# A helical minibinder against lupeol synthase

The surface covered by the binder was a largely helical patch near the start of the target chain, where aromatic side chains stood among small residues, with loops and a few lysines around the rim. The target was a lupeol synthase sequence from Pentapetalae, possibly a single domain of the enzyme. All structures and outcomes here were computed, and none was measured.

Target sequence: MHFLIYLYGSWGICYTYATWFAVKGLIASGKNYNNCPSLRKACQFLLSKQLSNGGWGESYLSCQNKVYTNLAHDRANLVQTSWALLSLIGAGQAEIDPTPIHRGMKLLINSQMEDGDFPQQVILLVLPCNFRKKIY

Starting binder: GFDEEKFSELFENFFDPAQGIFKDIADDLSSDELSEVLEAFLKDALEDMKERAIEQGLLSSDEQIEQFEELFDEYADEFLEQQ

Predicted complex (target, then binder):
Amino acid sequence: MHFLIYLYGSWGICYTYATWFAVKGLIASGKNYNNCPSLRKACQFLLSKQLSNGGWGESYLSCQNKVYTNLAHDRANLVQTSWALLSLIGAGQAEIDPTPIHRGMKLLINSQMEDGDFPQQVILLVLPCNFRKKIY
Amino acid sequence: GFDEEKFSELFENFFDPAQGIFKDIADDLSSDELSEVLEAFLKDALEDMKERAIEQGLLSSDEQIEQFEELFDEYADEFLEQQ
Repeated sequence: MHFLIYLYGSWGICYTYATWFAVKGLIASGKNYNNCPSLRKACQFLLSKQLSNGGWGESYLSCQNKVYTNLAHDRANLVQTSWALLSLIGAGQAEIDPTPIHRGMKLLINSQMEDGDFPQQVILLVLPCNFRKKIY
Repeated sequence: GFDEEKFSELFENFFDPAQGIFKDIADDLSSDELSEVLEAFLKDALEDMKERAIEQGLLSSDEQIEQFEELFDEYADEFLEQQ
């Protein structure tokens, strides 16, 4: 009955969510990939959690377990995939190796193209027109 | 009614891992910059968690929403003190 512990917004997905805000804060303070070890560490963390399907799927159990825990069966979550991609792009990961970003964007685009609907979870990623044009 | 014990458990579980992430970046930010990042994080988290709790019917009155916000602020204040 309490759906708060299932994949709704920030509830229970603390590692991906907090990393996204940490990266935004570092970038807003003028940091970049080359001058900021924390941005590089954030990229390495996110890349280490990328699923074989190109997405990210953090379980609500991560917060309870105090360790990043994948969803069952390598399921991706489109909102979390969006947060990870925004973090990687903002940190400058594309200039190092854009392939992980392309893989994640393919997953998001394929999910939208099949149904003609854009899941609400990807709206934040759609707002940056430059980001979308860069991938397409 | 308002399930204070359940929400306390959820907030504790949410803030514990987040604390480590923000401590990891503290050396790369001034304390003003870190405060701005933390304030943005807390504001977004409060609004998102509140919105989801309302959607799920866990908060249905203005009184319950106020209780939720007050409880969140208690955990957020402790989180900020640990930074």

The 83-residue binder laid its first two helices and the loop between them across this patch. Each mutant was built on the best design so far, called the reference, and compared with it. All swaps were in the binder.

## Asp44Glu

The Asp44Glu mutant was predicted to underperform the reference, at this point the starting design. In helix 2, Asp44 had hydrogen-bonded to target Tyr17 and rested against target Phe21. Glutamate, with the same charge on a longer arm, kept only the Phe21 contact. The longer carboxylate may have fitted this pose poorly, though the missing bond was not necessarily the cause. The swap was dropped.

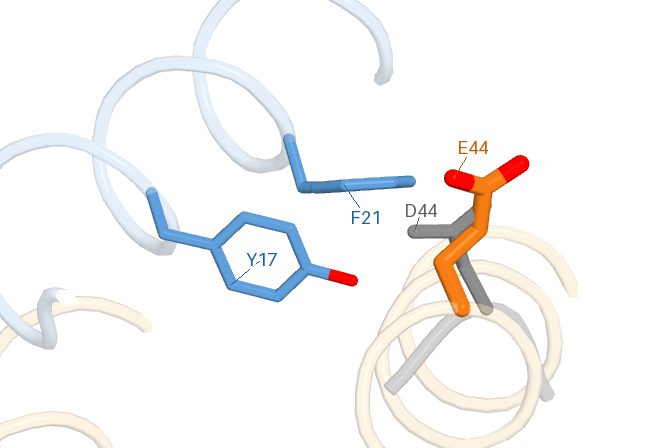
Asp44Glu beside target Tyr17 and Phe21, with the old side chain in gray, the new one in orange and target residues in blue. These views use one predicted model apiece and draw its polar contacts as dashes; the discussion ignores those that don't recur across predictions.

## Phe41Tyr/Arg52Met/Gln56Tyr

Phe41Tyr/Arg52Met/Gln56Tyr, all in helix 2, disfavored binding in the model. Tyr41 kept the phenylalanine's contacts with target Tyr17, Ala18 and Phe21. Arg52 had lain against target Tyr8 and Trp11, whereas methionine only grazed nearby residues. Tyr56 reached target Tyr6 and hydrogen-bonded to Ser10, where glutamine had made little contact. Binder Leu10 and Phe11 also left target Trp11, so poorer coverage of that ring may have outweighed the gains. No swap could be blamed individually, and none was kept.

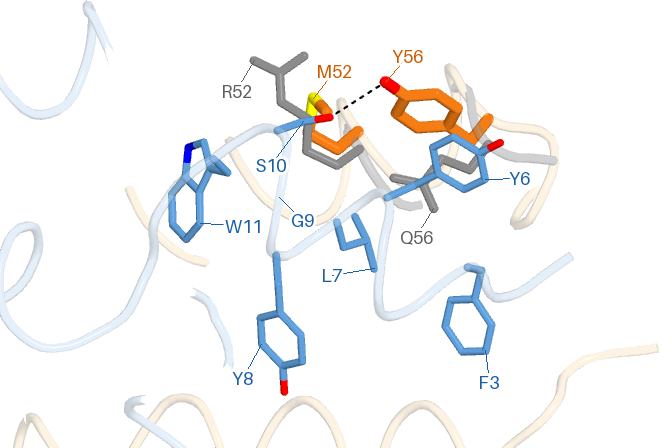
Arg52Met and Gln56Tyr near target Tyr6, Tyr8, Ser10 and Trp11.

## Asp28Phe

For Asp28Phe, the predicted outcome was a large loss of affinity. From the binder's connecting loop, Asp28 had touched target Cys36 and hydrogen-bonded to Lys31 and Ser38. The mutant could not be placed reliably on the target. A bulky, nonpolar ring probably suited this polar edge badly, and the aspartate stayed.

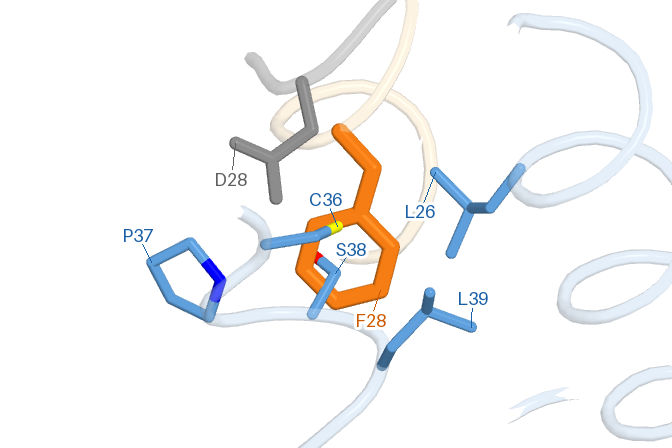
Asp28Phe laid onto the earlier pose, near target Leu26, Cys36, Pro37 and Ser38.

## Phe14Asn/Glu33Pro/Phe68Tyr

With Phe14Asn/Glu33Pro/Phe68Tyr, predicted binding appeared greatly diminished, and no trustworthy pose emerged. In the reference, Phe14 of helix 1 had met target Cys14 and Tyr17, Glu33 of helix 2 had met target Ser29, and Phe68 of helix 3 had met target Trp11. Removing an aromatic anchor, putting proline in a helix or adding a hydroxyl to a packed ring could each have done harm. All were discarded.

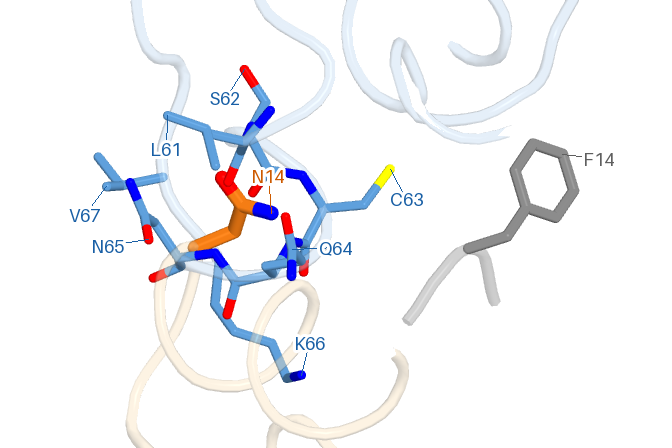
Phe14Asn laid onto the earlier pose, with target Ser62, Cys63, Gln64 and Lys66.

## Asp44Ala

The Asp44Ala mutant roughly matched the reference in predicted binding. Alanine gave up the hydrogen bond to target Tyr17 but touched Phe21 and Lys24. The pose shifted, bringing binder Phe14 onto target Ala18 and Phe21 while loosening the hold on Lys66. The Tyr17 bond therefore seemed dispensable, and its loss alone was unlikely to explain the glutamate result. The reference was unchanged.

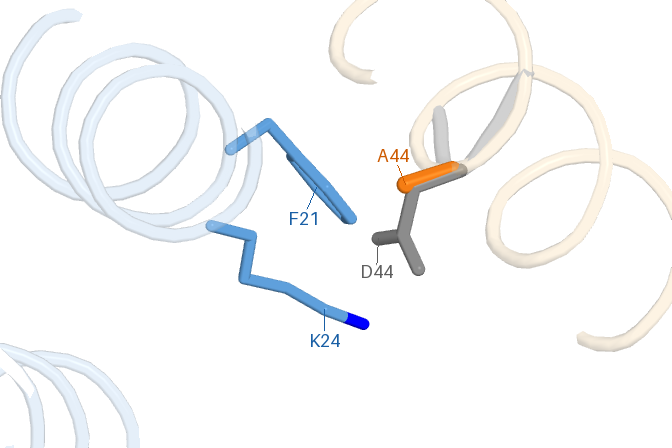
Asp44Ala near target Phe21 and Lys24, with the old binder laid onto the new pose.

## Ala40Asn

Ala40Asn, in helix 2, favored binding in the model. Alanine had sat against target Phe21, whereas asparagine lay against Ala28 and hydrogen-bonded to Ser29. The binder shifted, with its Phe14 and Pro17 gaining target Ala18 and its Asp28 gaining target Pro37, at the cost of some contacts with Trp11 and Lys66. A short amide is a natural partner for a serine hydroxyl and may have steadied the new pose. This mutant became the reference.

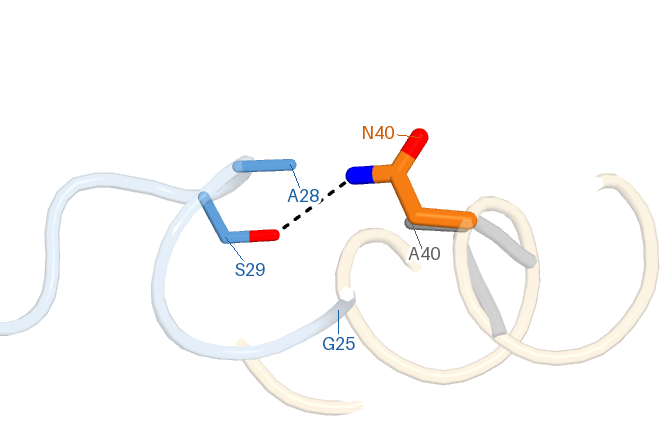
Ala40Asn near target Gly25, Ala28 and Ser29, with the old binder laid onto the new pose.

## Asn13Leu/Glu36Asp/Phe41Tyr

The prediction for Asn13Leu/Glu36Asp/Phe41Tyr was a steep loss of affinity. In helix 1, Leu13 kept the asparagine's contact with target Cys63 but lost Leu4. In helix 2, the shorter Asp36 scarcely reached target Ser29, which glutamate had touched, while Tyr41 stayed against target Phe21 and Ala22. Burying the tyrosine hydroxyl may have been costly, but these modest contact changes did not explain so large a drop. The set was rejected.

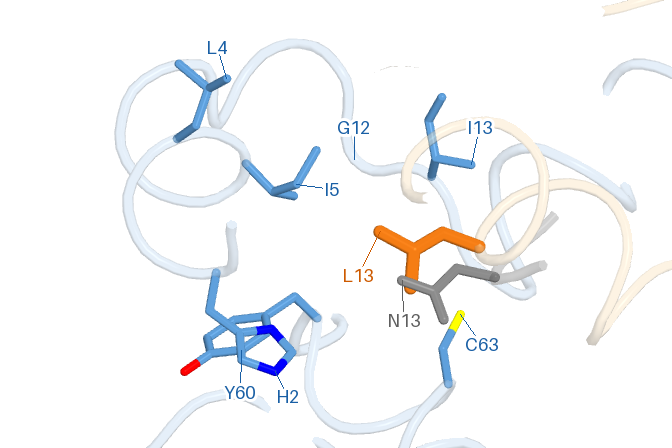
Asn13Leu with target Leu4, Ile13, Tyr60 and Cys63.

## Pro17Leu

With Pro17Leu in helix 1, predicted binding appeared unaffected. Proline had touched target Cys14, Tyr15 and Ala18; leucine kept Cys14 and Tyr15 and traded Ala18 for Ile13 and Cys63. Binder Leu10 and Phe14 also gained target Ile13, but binder Asp28 lost its hydrogen bonds to target Ser38. Better hydrophobic packing at one end may have been offset at the other. The swap was not adopted here.

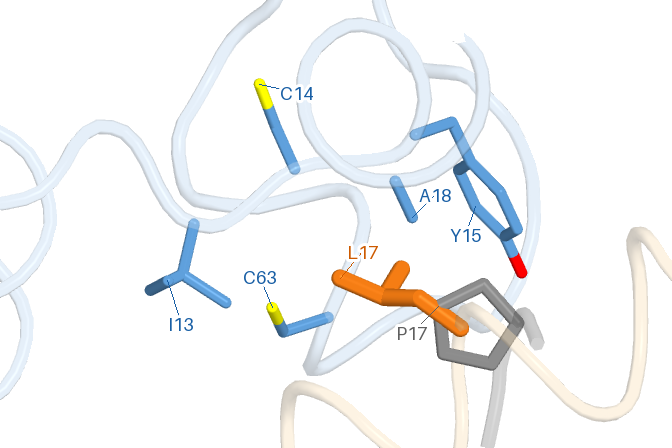
Pro17Leu among target Ile13, Cys14, Tyr15, Ala18 and Cys63.

## Leu58Glu

The Leu58Glu mutant was predicted to fall far short of the reference. Neither side chain at this loop position held a steady contact with the target. Even so, the pose moved, and the salt bridge from binder Asp16 to target Lys66 was among the losses. Direct contacts offered no explanation; the leucine may have supported the binder's own fold in a way that a charged residue could not. It was retained.

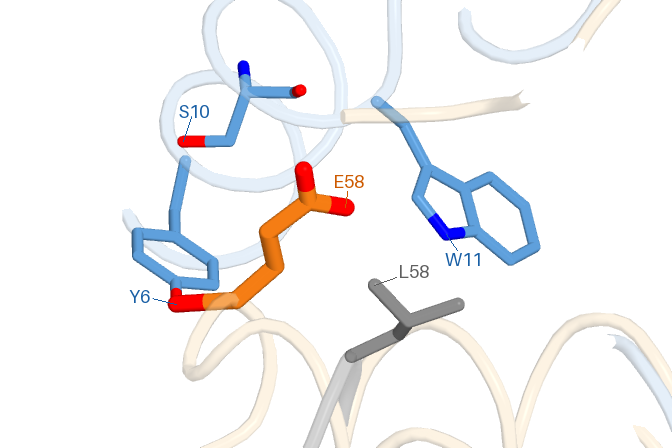
Leu58Glu with target Tyr6, Ser10 and Trp11, the old binder laid onto the new pose.

## Pro17Leu/Asp44Glu/Gln56Arg

Together, Pro17Leu/Asp44Glu/Gln56Arg favored modelled binding. Leu17 again spread over target Ile13, Cys14, Tyr15 and Cys63, and binder Asp28 again lost its bonds to target Ser38. In this reference, Asp44 already touched target Phe21 and formed a salt bridge with Lys24, and glutamate preserved both. Gln56 had contacted target Leu7, Tyr8 and Trp11, whereas arginine only brushed Ser10 and Trp11.

The pose shifted, and the credit could not be assigned. Pro17Leu had been neutral alone, Asp44Glu had been unfavorable in the starting design, and Gln56Arg was not tested separately. All three went into the new reference.

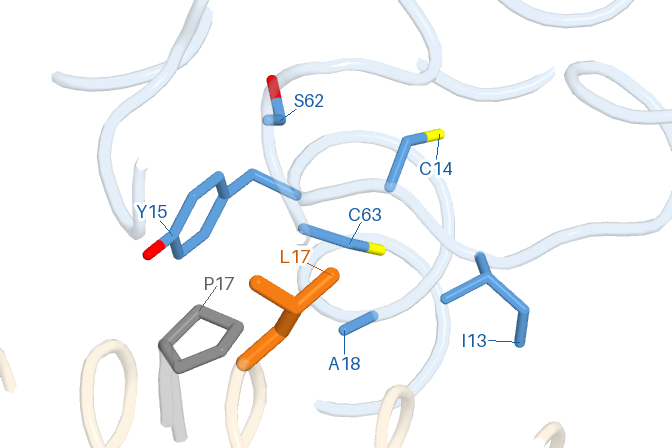
Pro17Leu with target Ile13, Cys14, Tyr15, Ala18, Ser62 and Cys63.

## Leu29Ser/Glu36Asp/Arg52His

For Leu29Ser/Glu36Asp/Arg52His, the computed outcome was a large loss of affinity. In the loop, Ser29 lost the leucine's contact with target Ser38, and Asp36 again fell almost out of reach of target Ser29. Arg52 had hydrogen-bonded to target Tyr17 and to the backbone of Ser10 and Trp11; histidine kept only the packing against Trp11. Each swap shortened a contacting side chain, so the damage may have been shared. None was carried forward.

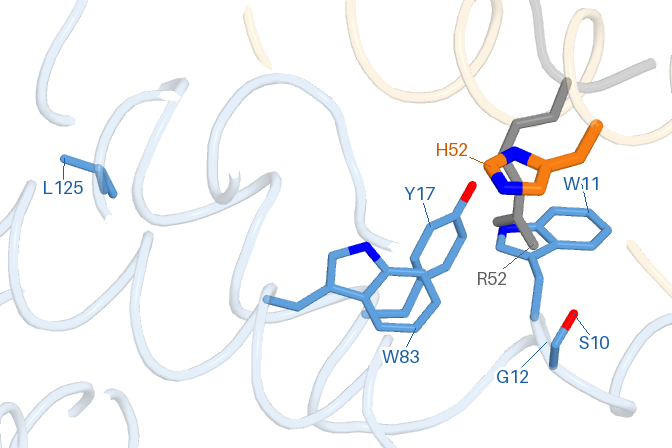
Arg52His near target Ser10, Trp11, Tyr17 and Trp83.

## Leu17Phe/Leu29Ala/Asn40Asp

In the presence of Leu17Phe/Leu29Ala/Asn40Asp, predicted binding was sharply reduced. Phe17 kept the leucine's contacts except target Ile13, while Ala29 left target Ser38 and only skimmed Leu26. Asp40 lost target Gly25, Ala28 and the hydrogen bond to Ser29, meeting Phe21 instead. As the pose shifted, binder Phe14 came away from target Tyr17 and Ala18. A charge in place of the amide was a plausible contributor, but the swaps were not separated. The reference stood.

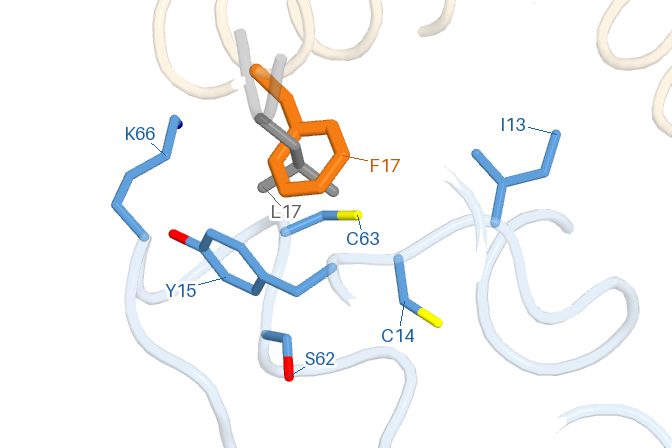
Leu17Phe near target Ile13, Cys14, Tyr15 and Cys63.

## Leu10Ile/Asp16Gly/Ile21Val

The helix 1 mutant Leu10Ile/Asp16Gly/Ile21Val was predicted to perform about as well as the reference. Ile10 kept target Trp11 and exchanged Ile13 for Leu7. Gly16 gave up the salt bridge to target Lys66, and the smaller Val21 held target Ala18 but lost Tyr15 and Thr19. These lost contacts seemed nonessential, although compensation among the swaps was possible. The set was not kept.

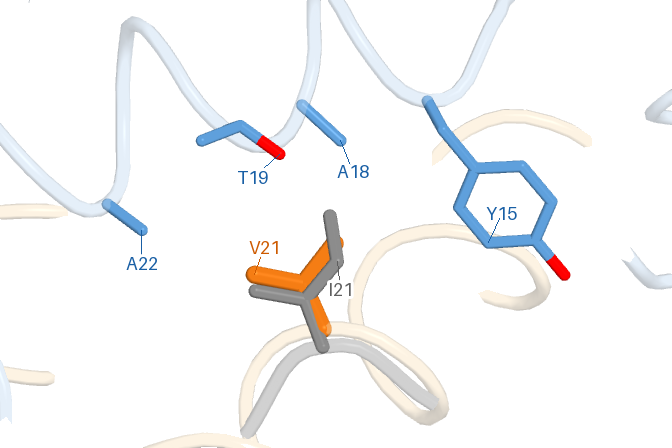
Ile21Val near target Tyr15, Ala18, Thr19 and Ala22.

## Leu29Ile

Leu29Ile, in the connecting loop, disfavored predicted binding. Leucine had rested on target Ser38, whereas isoleucine made only a glancing contact with Lys31. Binder Glu33 also lost its packing against that lysine. Since the two side chains are isomers, shape probably mattered: branching next to the backbone may have fitted the loop less well. Leucine stayed.

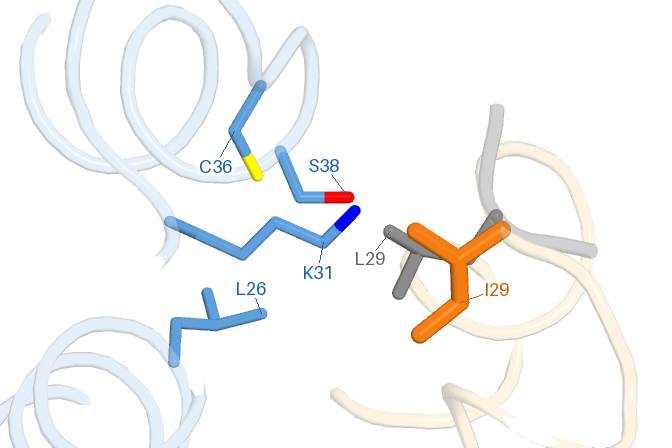
Leu29Ile with target Leu26, Lys31, Cys36 and Ser38.

## Glu44Met

For Glu44Met, the prediction was essentially no change in affinity. Methionine lay against target Phe21 and Lys24 as glutamate had, but could not form the salt bridge. Binder Phe41 gained target Ala22, while binder Phe14 lost target Phe21. Nonpolar packing may have made up for the missing charge, and the reference kept its glutamate.

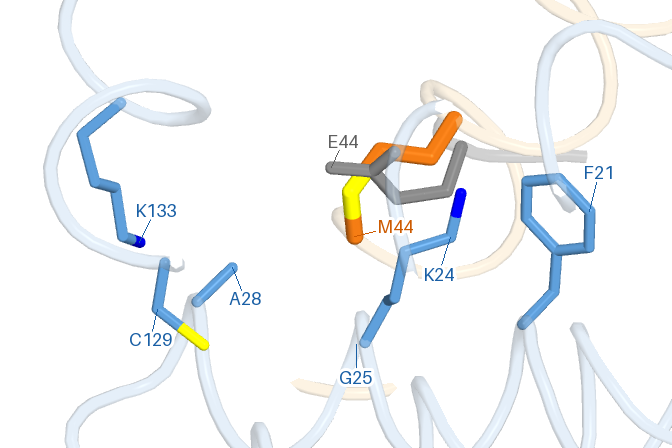
Glu44Met near target Phe21, Lys24, Gly25 and Ala28.

## Glu33Ala/Ala45Asp/Glu51Leu

With Glu33Ala/Ala45Asp/Glu51Leu in helix 2, predicted binding appeared much weaker, and the binder's position was too uncertain to interpret. In the reference, Glu33 had formed a salt bridge with target Lys31, Ala45 had sat against target Phe21, and Glu51 had no lasting target contact. A carboxylate forced against the aromatic ring was a likely problem, though the removal of Glu33 may also have counted. These swaps were discarded.

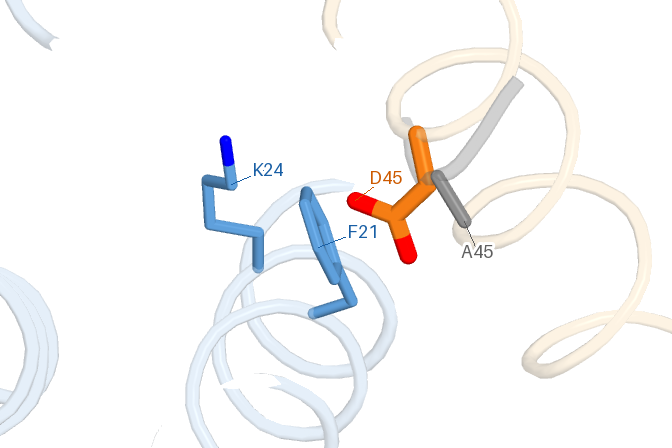
Ala45Asp laid onto the earlier pose, beside target Phe21 and Lys24.

## The final design

The best design overall carried Pro17Leu/Ala40Asn/Asp44Glu/Gln56Arg. Its predicted binding was far better than that of the starting design, and its interface was modelled with confidence.

Final binder: GFDEEKFSELFENFFDLAQGIFKDIADDLSSDELSEVLENFLKEALEDMKERAIERGLLSSDEQIEQFEELFDEYADEFLEQQ

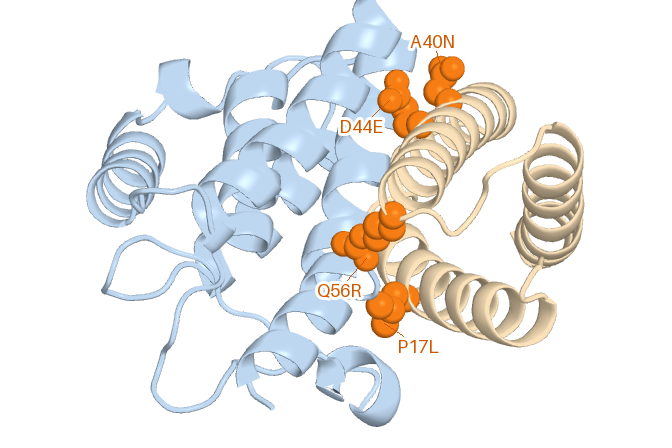
The final complex, with the target in pale blue, the binder in pale orange and the side chains that differ from the start as orange spheres.

## What this target wants from a binder

The predictions favored a hydrophobic center with short or long polar side chains matched to the rim. Binder Leu10, Phe14, Leu17 and Ile21 covered the target from Trp11 to Thr19, while binder Phe14, Phe41 and Ala45 gathered around target Phe21. Around this center, binder Asn40 hydrogen-bonded to target Ser29, the only gain traced to a single swap. Binder Arg52 bonded to target Ser10, Trp11 and Tyr17, and binder Asp28 and Glu33 paired with target Lys41 and Lys31. Position 29 did best with leucine.

The salt bridges from binder positions 16 and 44 seemed optional, and the effect of a swap at 44 depended on the surrounding design. The predictions argued against phenylalanine at binder position 28, isoleucine at 29 and glutamate at 58, even though that last position had no steady target contact. With less certainty, because these swaps came only in combinations, they also discouraged asparagine at 14, proline or alanine at 33, aspartate at 36, 40 or 45, tyrosine at 41 and replacing Arg52.